# Designing a minibinder against an Anaerolineae ABM domain

A phenylalanine on a strand near the C terminus marks this site on an ABM domain-containing protein from Anaerolineae. The 92-residue starting minibinder lays its fourth strand alongside that target strand and sets its second helix against the neighbouring surface. All structures and binding effects described here are computed, not measured.

Target sequence: MIVGTMDPRNATTREDRLMIVVQGDFTIKPGKRDEAIAAMTKVAKATQQEAGCIRYNFYADLEDPNRFIVYEEWESQAHLDAHLASDNPPPHMVEFRKANENIRESADVHFMTAERIQR

Starting binder: SRERRYEFLFKVLMPFVKRRLADKNVRVKDESVSGNKIRVTVEAGGLEVRIDARINEDDTLSILSAKGPDLEFILEMASIVRKAWDQVAAVA

Predicted structure:
Amino acid sequence: MIVGTMDPRNATTREDRLMIVVQGDFTIKPGKRDEAIAAMTKVAKATQQEAGCIRYNFYADLEDPNRFIVYEEWESQAHLDAHLASDNPPPHMVEFRKANENIRESADVHFMTAERIQR
Amino acid sequence: SRERRYEFLFKVLMPFVKRRLADKNVRVKDESVSGNKIRVTVEAGGLEVRIDARINEDDTLSILSAKGPDLEFILEMASIVRKAWDQVAAVA
Repeated sequence: MIVGTMDPRNATTREDRLMIVVQGDFTIKPGKRDEAIAAMTKVAKATQQEAGCIRYNFYADLEDPNRFIVYEEWESQAHLDAHLASDNPPPHMVEFRKANENIRESADVHFMTAERIQR
Repeated sequence: SRERRYEFLFKVLMPFVKRRLADKNVRVKDESVSGNKIRVTVEAGGLEVRIDARINEDDTLSILSAKGPDLEFILEMASIVRKAWDQVAAVA
């Protein structure tokens, strides 16, 4: 039997059908909001074209204008790993990280698995 | 118990995980385990990320959450830690 639980050839459980969800809560330095939104808009459009990206968007908090979340859905851990690769990162992620160097203050990130409820 | 098995696995693997992380200039500042849950604080370039993770039934690692100074740095560190663990676990 092949071990490695995410191998589709051996996938027979609910867990093997699950997408990976990432939610990052973060703040932007005061006065940097317009610059941050421009960078986030650009990277989101590029990231949505990556293999295995189901959803990738940024959303602003209604009460604190400098607080945002990113919400991501990926088909698999391997797809998310390629998105996050430090040794061969997607060019748009390199550009985005550079654009963020003086914009963000802190972040709190959660990783989850999820399955859409079927009708 | 399966909980004691995970804690033993953590103790056996972490020295090797730390060596893999050091090769990428990532240092472990703090580490702990309770059952199948681990917490590590890593540092690179003077910045720290606290990572909470779960050891899975197949001995791989799932990152549950992380906190730090910047979203993309957190995501990079979480990916590096998870991959280092999984690589060590695969040959153990």

Backbone hydrogen bonds pair binder residues 64, 66, 68 and 69 with target Phe111, Val109, Ala107 and Ser106, respectively. Each design makes one change to the parent, meaning the best design so far.

## L9V

Introducing L9V leaves the predicted affinity about the same. Binder residue 9 sits in the first helix and makes no steady target contact as either leucine or valine, so the shorter side chain has little to alter at the interface.

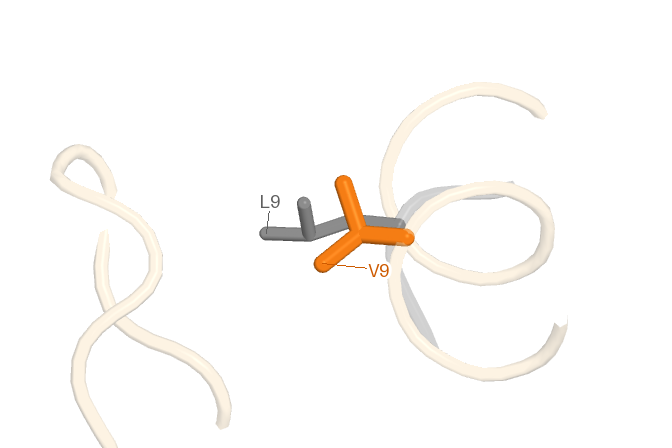
L9V has no target residue close enough to draw; close-ups show the old side chain in gray, the new one in orange and target residues in blue. Dashes in these pictures mark polar contacts in a single prediction; the text follows the consensus of the predictions, so the two can differ.

## L75E

Versus the parent, L75E is probably an equally good binder. Leu75, in the binder's second helix, rests on target Leu84 and Phe111. Glutamate keeps only Leu84 and brings a like charge near target Glu72. That looks unfavorable, and although binder Leu71 gains a contact with target Val109, the contacts do not clearly explain the tolerance.

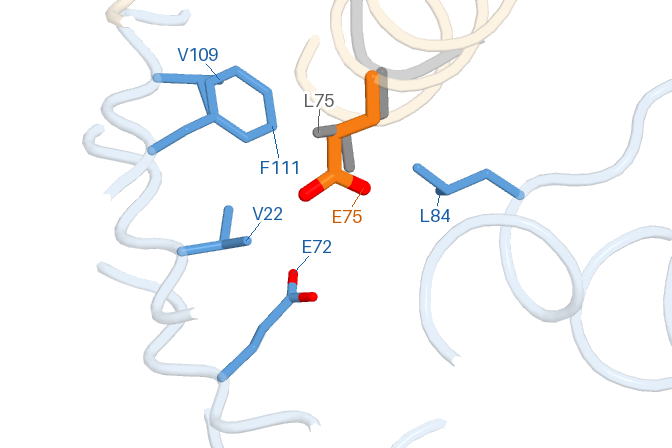
L75E with target Val22, Glu72, Leu84, Val109 and Phe111.

## L75F

As a result of L75F, predicted affinity is neither gained nor lost. The ring keeps target Leu84 and Phe111 and adds Val22 and Val109, while binder Leu71 reaches target Ala107. However, binder Glu76, Ala78 and Ser79 lose their packing, which may offset the gains. The parent keeps Leu75.

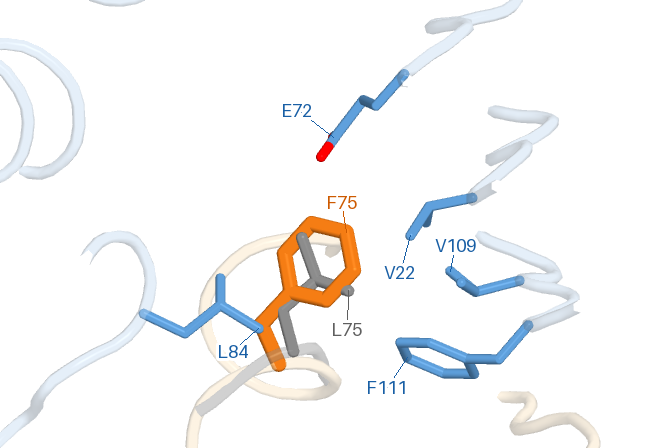
L75F with target Val22, Glu72, Leu84, Val109 and Phe111.

## D70L

With D70L, the binder is expected to bind less tightly. Asp70, in the loop before the second helix, only grazes target Asn100, Arg104 and Ala107, and leucine just brushes Asn100 and Glu101. Such faint contacts explain little. Aspartate may better suit this polar, arginine-bearing surface, or help start the binder's helix.

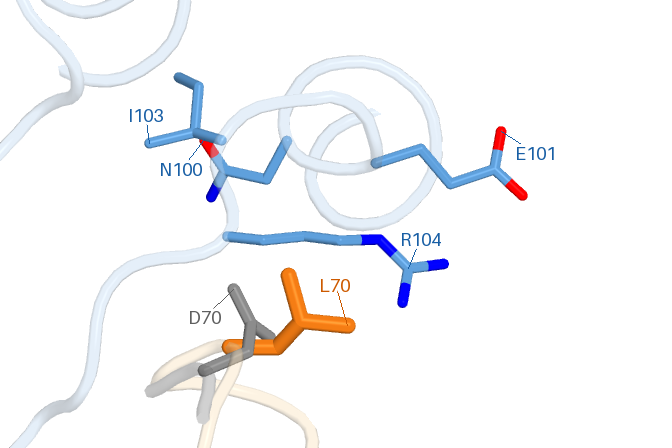
D70L with target Asn100, Glu101, Ile103 and Arg104.

## E72K

The predicted verdict on E72K is a severely impaired binder. Glu72 of the binder's second helix lies against target Phe96 and Arg97, hydrogen-bonds to Asn100 and forms a salt bridge with Arg104. Lysine retains only the packing on Arg97, now a like charge, and binder Leu71 loses target Phe26. Reversing the charge between two arginines is the likely cost.

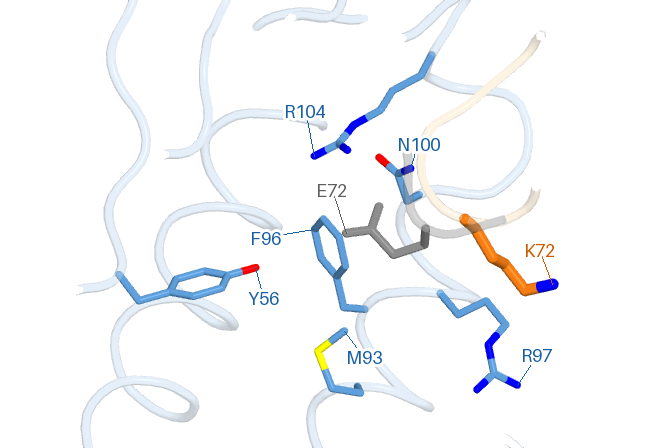
E72K with target Tyr56, Met93, Phe96, Arg97, Asn100 and Arg104.

## E76L

Against the target, E76L is predicted to perform better than the parent. Both side chains lean from the second helix onto target Ser86. Two hydrogen bonds appear elsewhere, from binder Lys24 to target Ser86 and from binder Asp70 to target Asn100. Leucine may settle more easily against this loop because it has no charge to keep hydrated. E76L is carried forward.

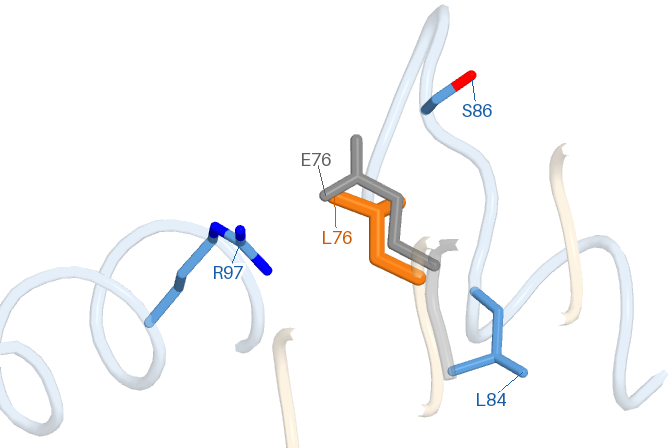
E76L with target Leu84, Ser86 and Arg97.

## I74V

Introducing I74V increases the predicted affinity. Ile74, in the second helix, touches target Ala107 and Val109, whereas valine touches only Val109. Binder Leu71 now reaches Ala107, and binder Leu75 reaches Val109. Removing one methyl group seems to let these neighbours sit closer to the target strand. The parent now carries I74V/E76L.

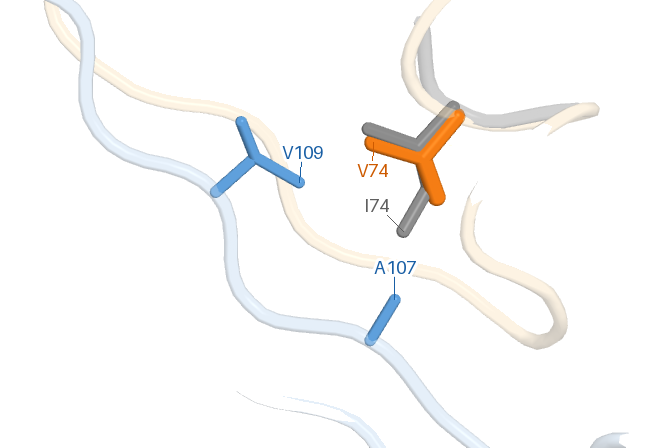
I74V with target Ala107 and Val109.

## L71Y

Versus the parent, L71Y is probably a much weaker binder. Leu71, early in the second helix, nestles among target Phe26, Val70, Ala107 and Arg104. Tyrosine keeps only Val70 of these, shifting toward Gly24 and Val109 and hydrogen-bonding to target Glu72.

Three other contacts present in this parent also go: binder Lys24's salt bridge with target Asp87, Leu75's packing on target Val109 and Ile80's on target Ser86. The ring appears too large to fit without disturbing the interface.

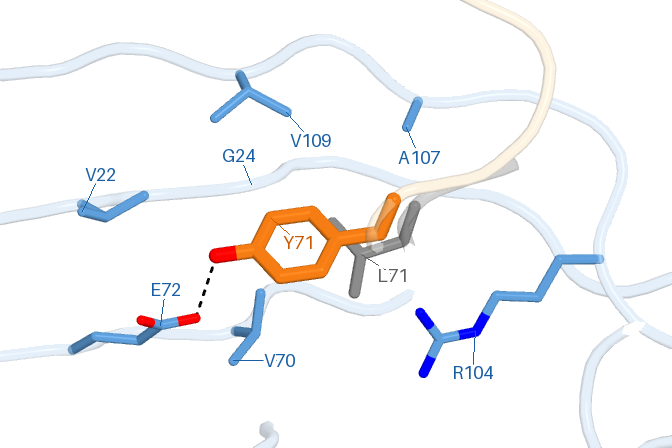
L71Y with target Val22, Gly24, Val70, Glu72, Arg104, Ala107 and Val109.

## L71R

As a result of L71R, much of the predicted affinity is lost. Arginine keeps target Val70, hydrogen-bonds to Tyr56 and forms a salt bridge with target Glu72. But it gives up Phe26 and Ala107, crowds the like charge of Arg104, and costs the same three outlying contacts as tyrosine. New polar bonds apparently cannot replace leucine's hydrophobic fit.

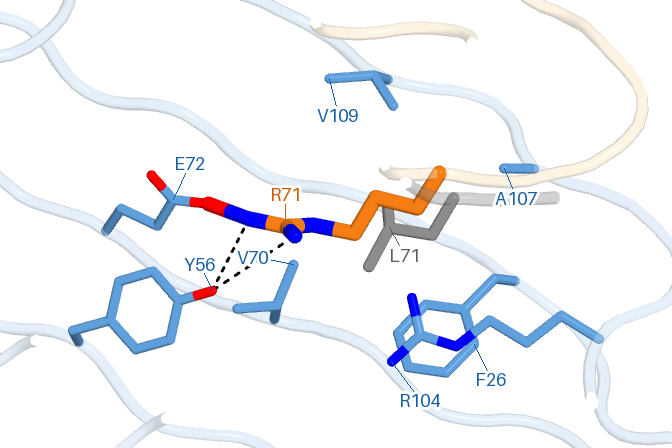
L71R with target Phe26, Tyr56, Val70, Glu72, Arg104, Ala107 and Val109.

## L64V

With L64V, the binder is expected to bind just as tightly. This residue of the fourth strand meets target Phe111 through a backbone hydrogen bond, which valine makes as readily as leucine. The parent keeps Leu64.

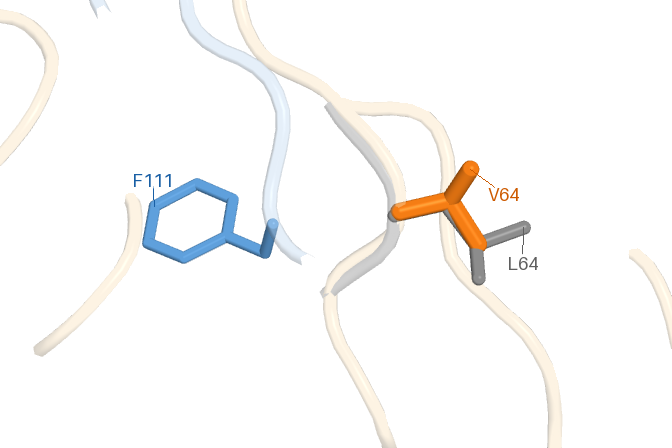
L64V with target Phe111.

## L71P

The predicted verdict on L71P is an impaired binder. Proline keeps target Phe26, Val70 and Ala107 but loses Arg104. Binder Glu72 and Leu75 each gain a contact, while Ala78 loses target Phe111 and Lys83 loses a hydrogen bond to the backbone of target Asp81. Staying compact and nonpolar may be why proline costs less than tyrosine or arginine, though it probably fills the pocket less well than leucine.

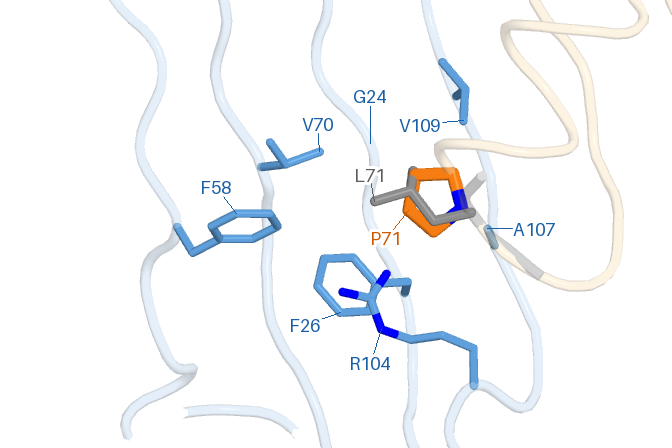
L71P with target Gly24, Phe26, Phe58, Val70, Arg104, Ala107 and Val109.

## G68K

Against the target, G68K is predicted to perform far worse than the parent. Gly68, in the binder's fourth strand, shares a backbone hydrogen bond with target Ala107. The lysine variant cannot be placed on the target reliably, so its contacts are unknown. There may be no room for a long side chain, or the backbone may need glycine's flexibility to enter the following loop.

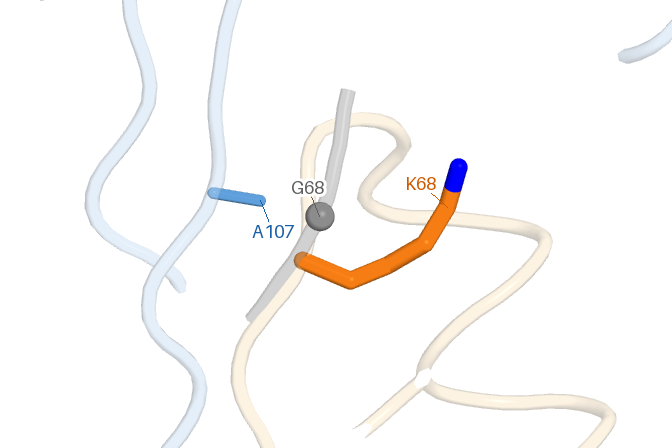
G68K with target Ala107.

## R82L

Introducing R82L sharply decreases the predicted affinity. Arg82, late in the second helix, lies against target Gln77 and forms a salt bridge with Asp81. Leucine keeps only Gln77. Binder Lys83 also loses its hydrogen bond to Asp81, and Lys24 its salt bridge with target Asp87. The arginine's charge seems to anchor this end of the helix.

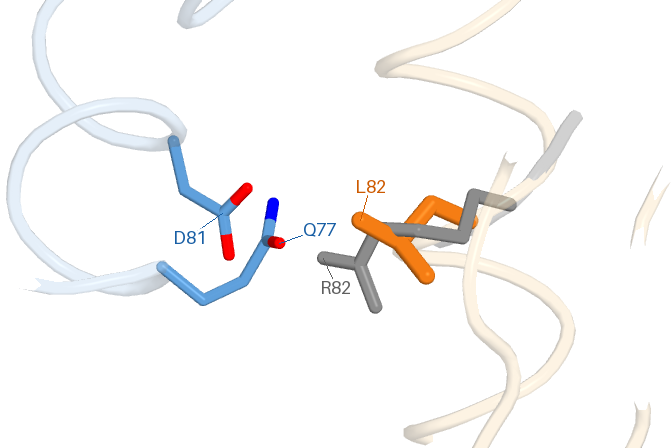
R82L with target Gln77 and Asp81.

## L64K

Versus the parent, L64K is probably an equally good binder. Lysine preserves the backbone hydrogen bond to target Phe111, just as valine does. Three quite different side chains perform alike, which suggests that this position contributes mainly through its backbone.

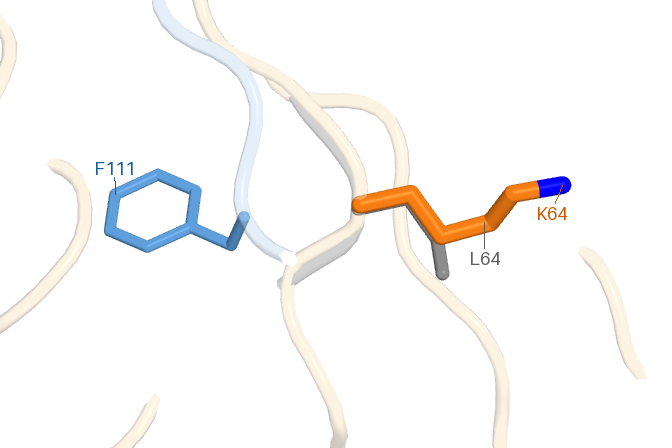
L64K with target Phe111.

## K67R

As a result of K67R, predicted affinity neither rises nor falls appreciably. Lys67, in the fourth strand, rests on target Asp108, and arginine adds a salt bridge to that contact. Water may compete for the charges, leaving little net benefit. The parent keeps Lys67.

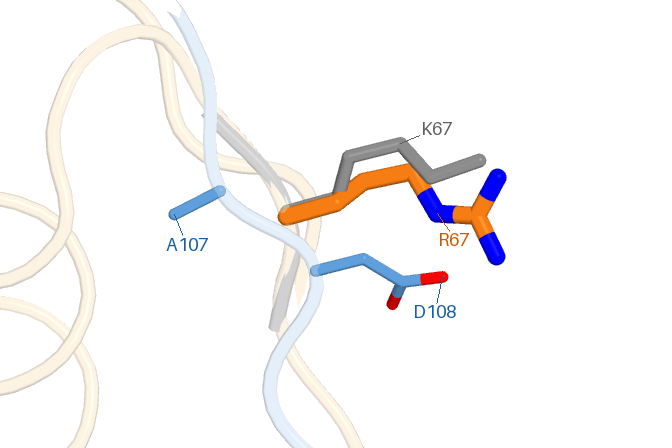
K67R with target Ala107 and Asp108.

## K24H

With K24H, the binder is expected to bind about as tightly as before. Lys24 reaches from the first helix to form a salt bridge with target Asp87, whereas histidine only skims Ser86. This peripheral bridge therefore looks dispensable, and its loss alone is unlikely to explain the L71Y, L71R or R82L results.

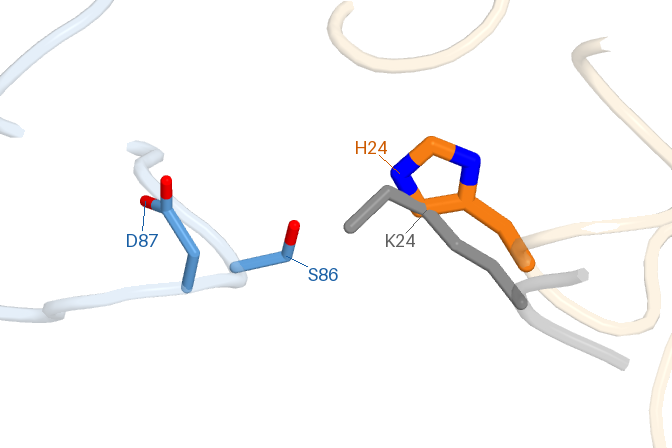
K24H with target Ser86 and Asp87.

## A66L

The predicted verdict on A66L is an impaired binder. Leucine keeps alanine's backbone hydrogen bond from the fourth strand to target Val109 and adds packing on Val109 and Phe111. Binder Ser79 and Lys83 gain polar contacts too. However, binder Lys67, Leu71 and Val74 lose their packing on target Asp108, Ala107 and Val109, respectively. The extra bulk probably pushes these neighbours off the target strand.

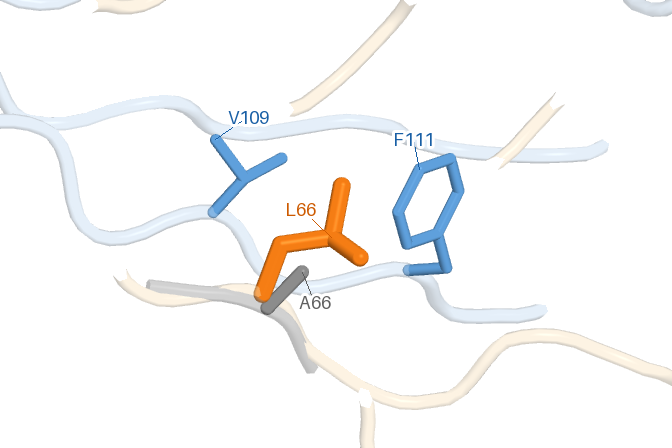
A66L with target Val109 and Phe111.

## The resulting design

The best design is I74V/E76L, which is predicted to bind far better than the starting binder and has a confidently modelled interface.

Final binder: SRERRYEFLFKVLMPFVKRRLADKNVRVKDESVSGNKIRVTVEAGGLEVRIDARINEDDTLSILSAKGPDLEFVLLMASIVRKAWDQVAAVA

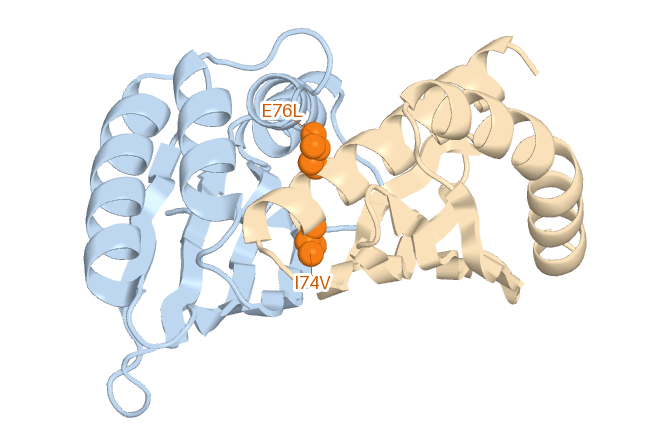
The final complex, with the target in pale blue, the binder in pale orange and the side chains changed at positions 74 and 76 as orange spheres.

## What this target wants

The predictions favor a binder strand paired with target Ser106 to Phe111, with glycine at binder position 68 and a small residue such as alanine at 66. Position 64 accepts varied side chains, and 67 takes lysine or arginine.

On the helix, they favor leucine at 71 for the pocket around target Phe26 and Val70, valine at 74 against Val109, and leucine at 76 against Ser86. Position 75 is tolerant, and extra packing there brings no predicted gain.

Charge appears to matter at particular positions. Arginine at 82 pairs with target Asp81, and aspartate is preferred to leucine at 70. Glutamate at 72 suits the region of target Arg97 and Arg104, although in the final model it only packs against Phe96 and Arg97.

The predictions argue against bulk at 66 or 68, large polar side chains or proline at 71, a positive charge at 72 and loss of the charge at 82. They favor a close fit of the whole helix and strand over added contacts at any one residue.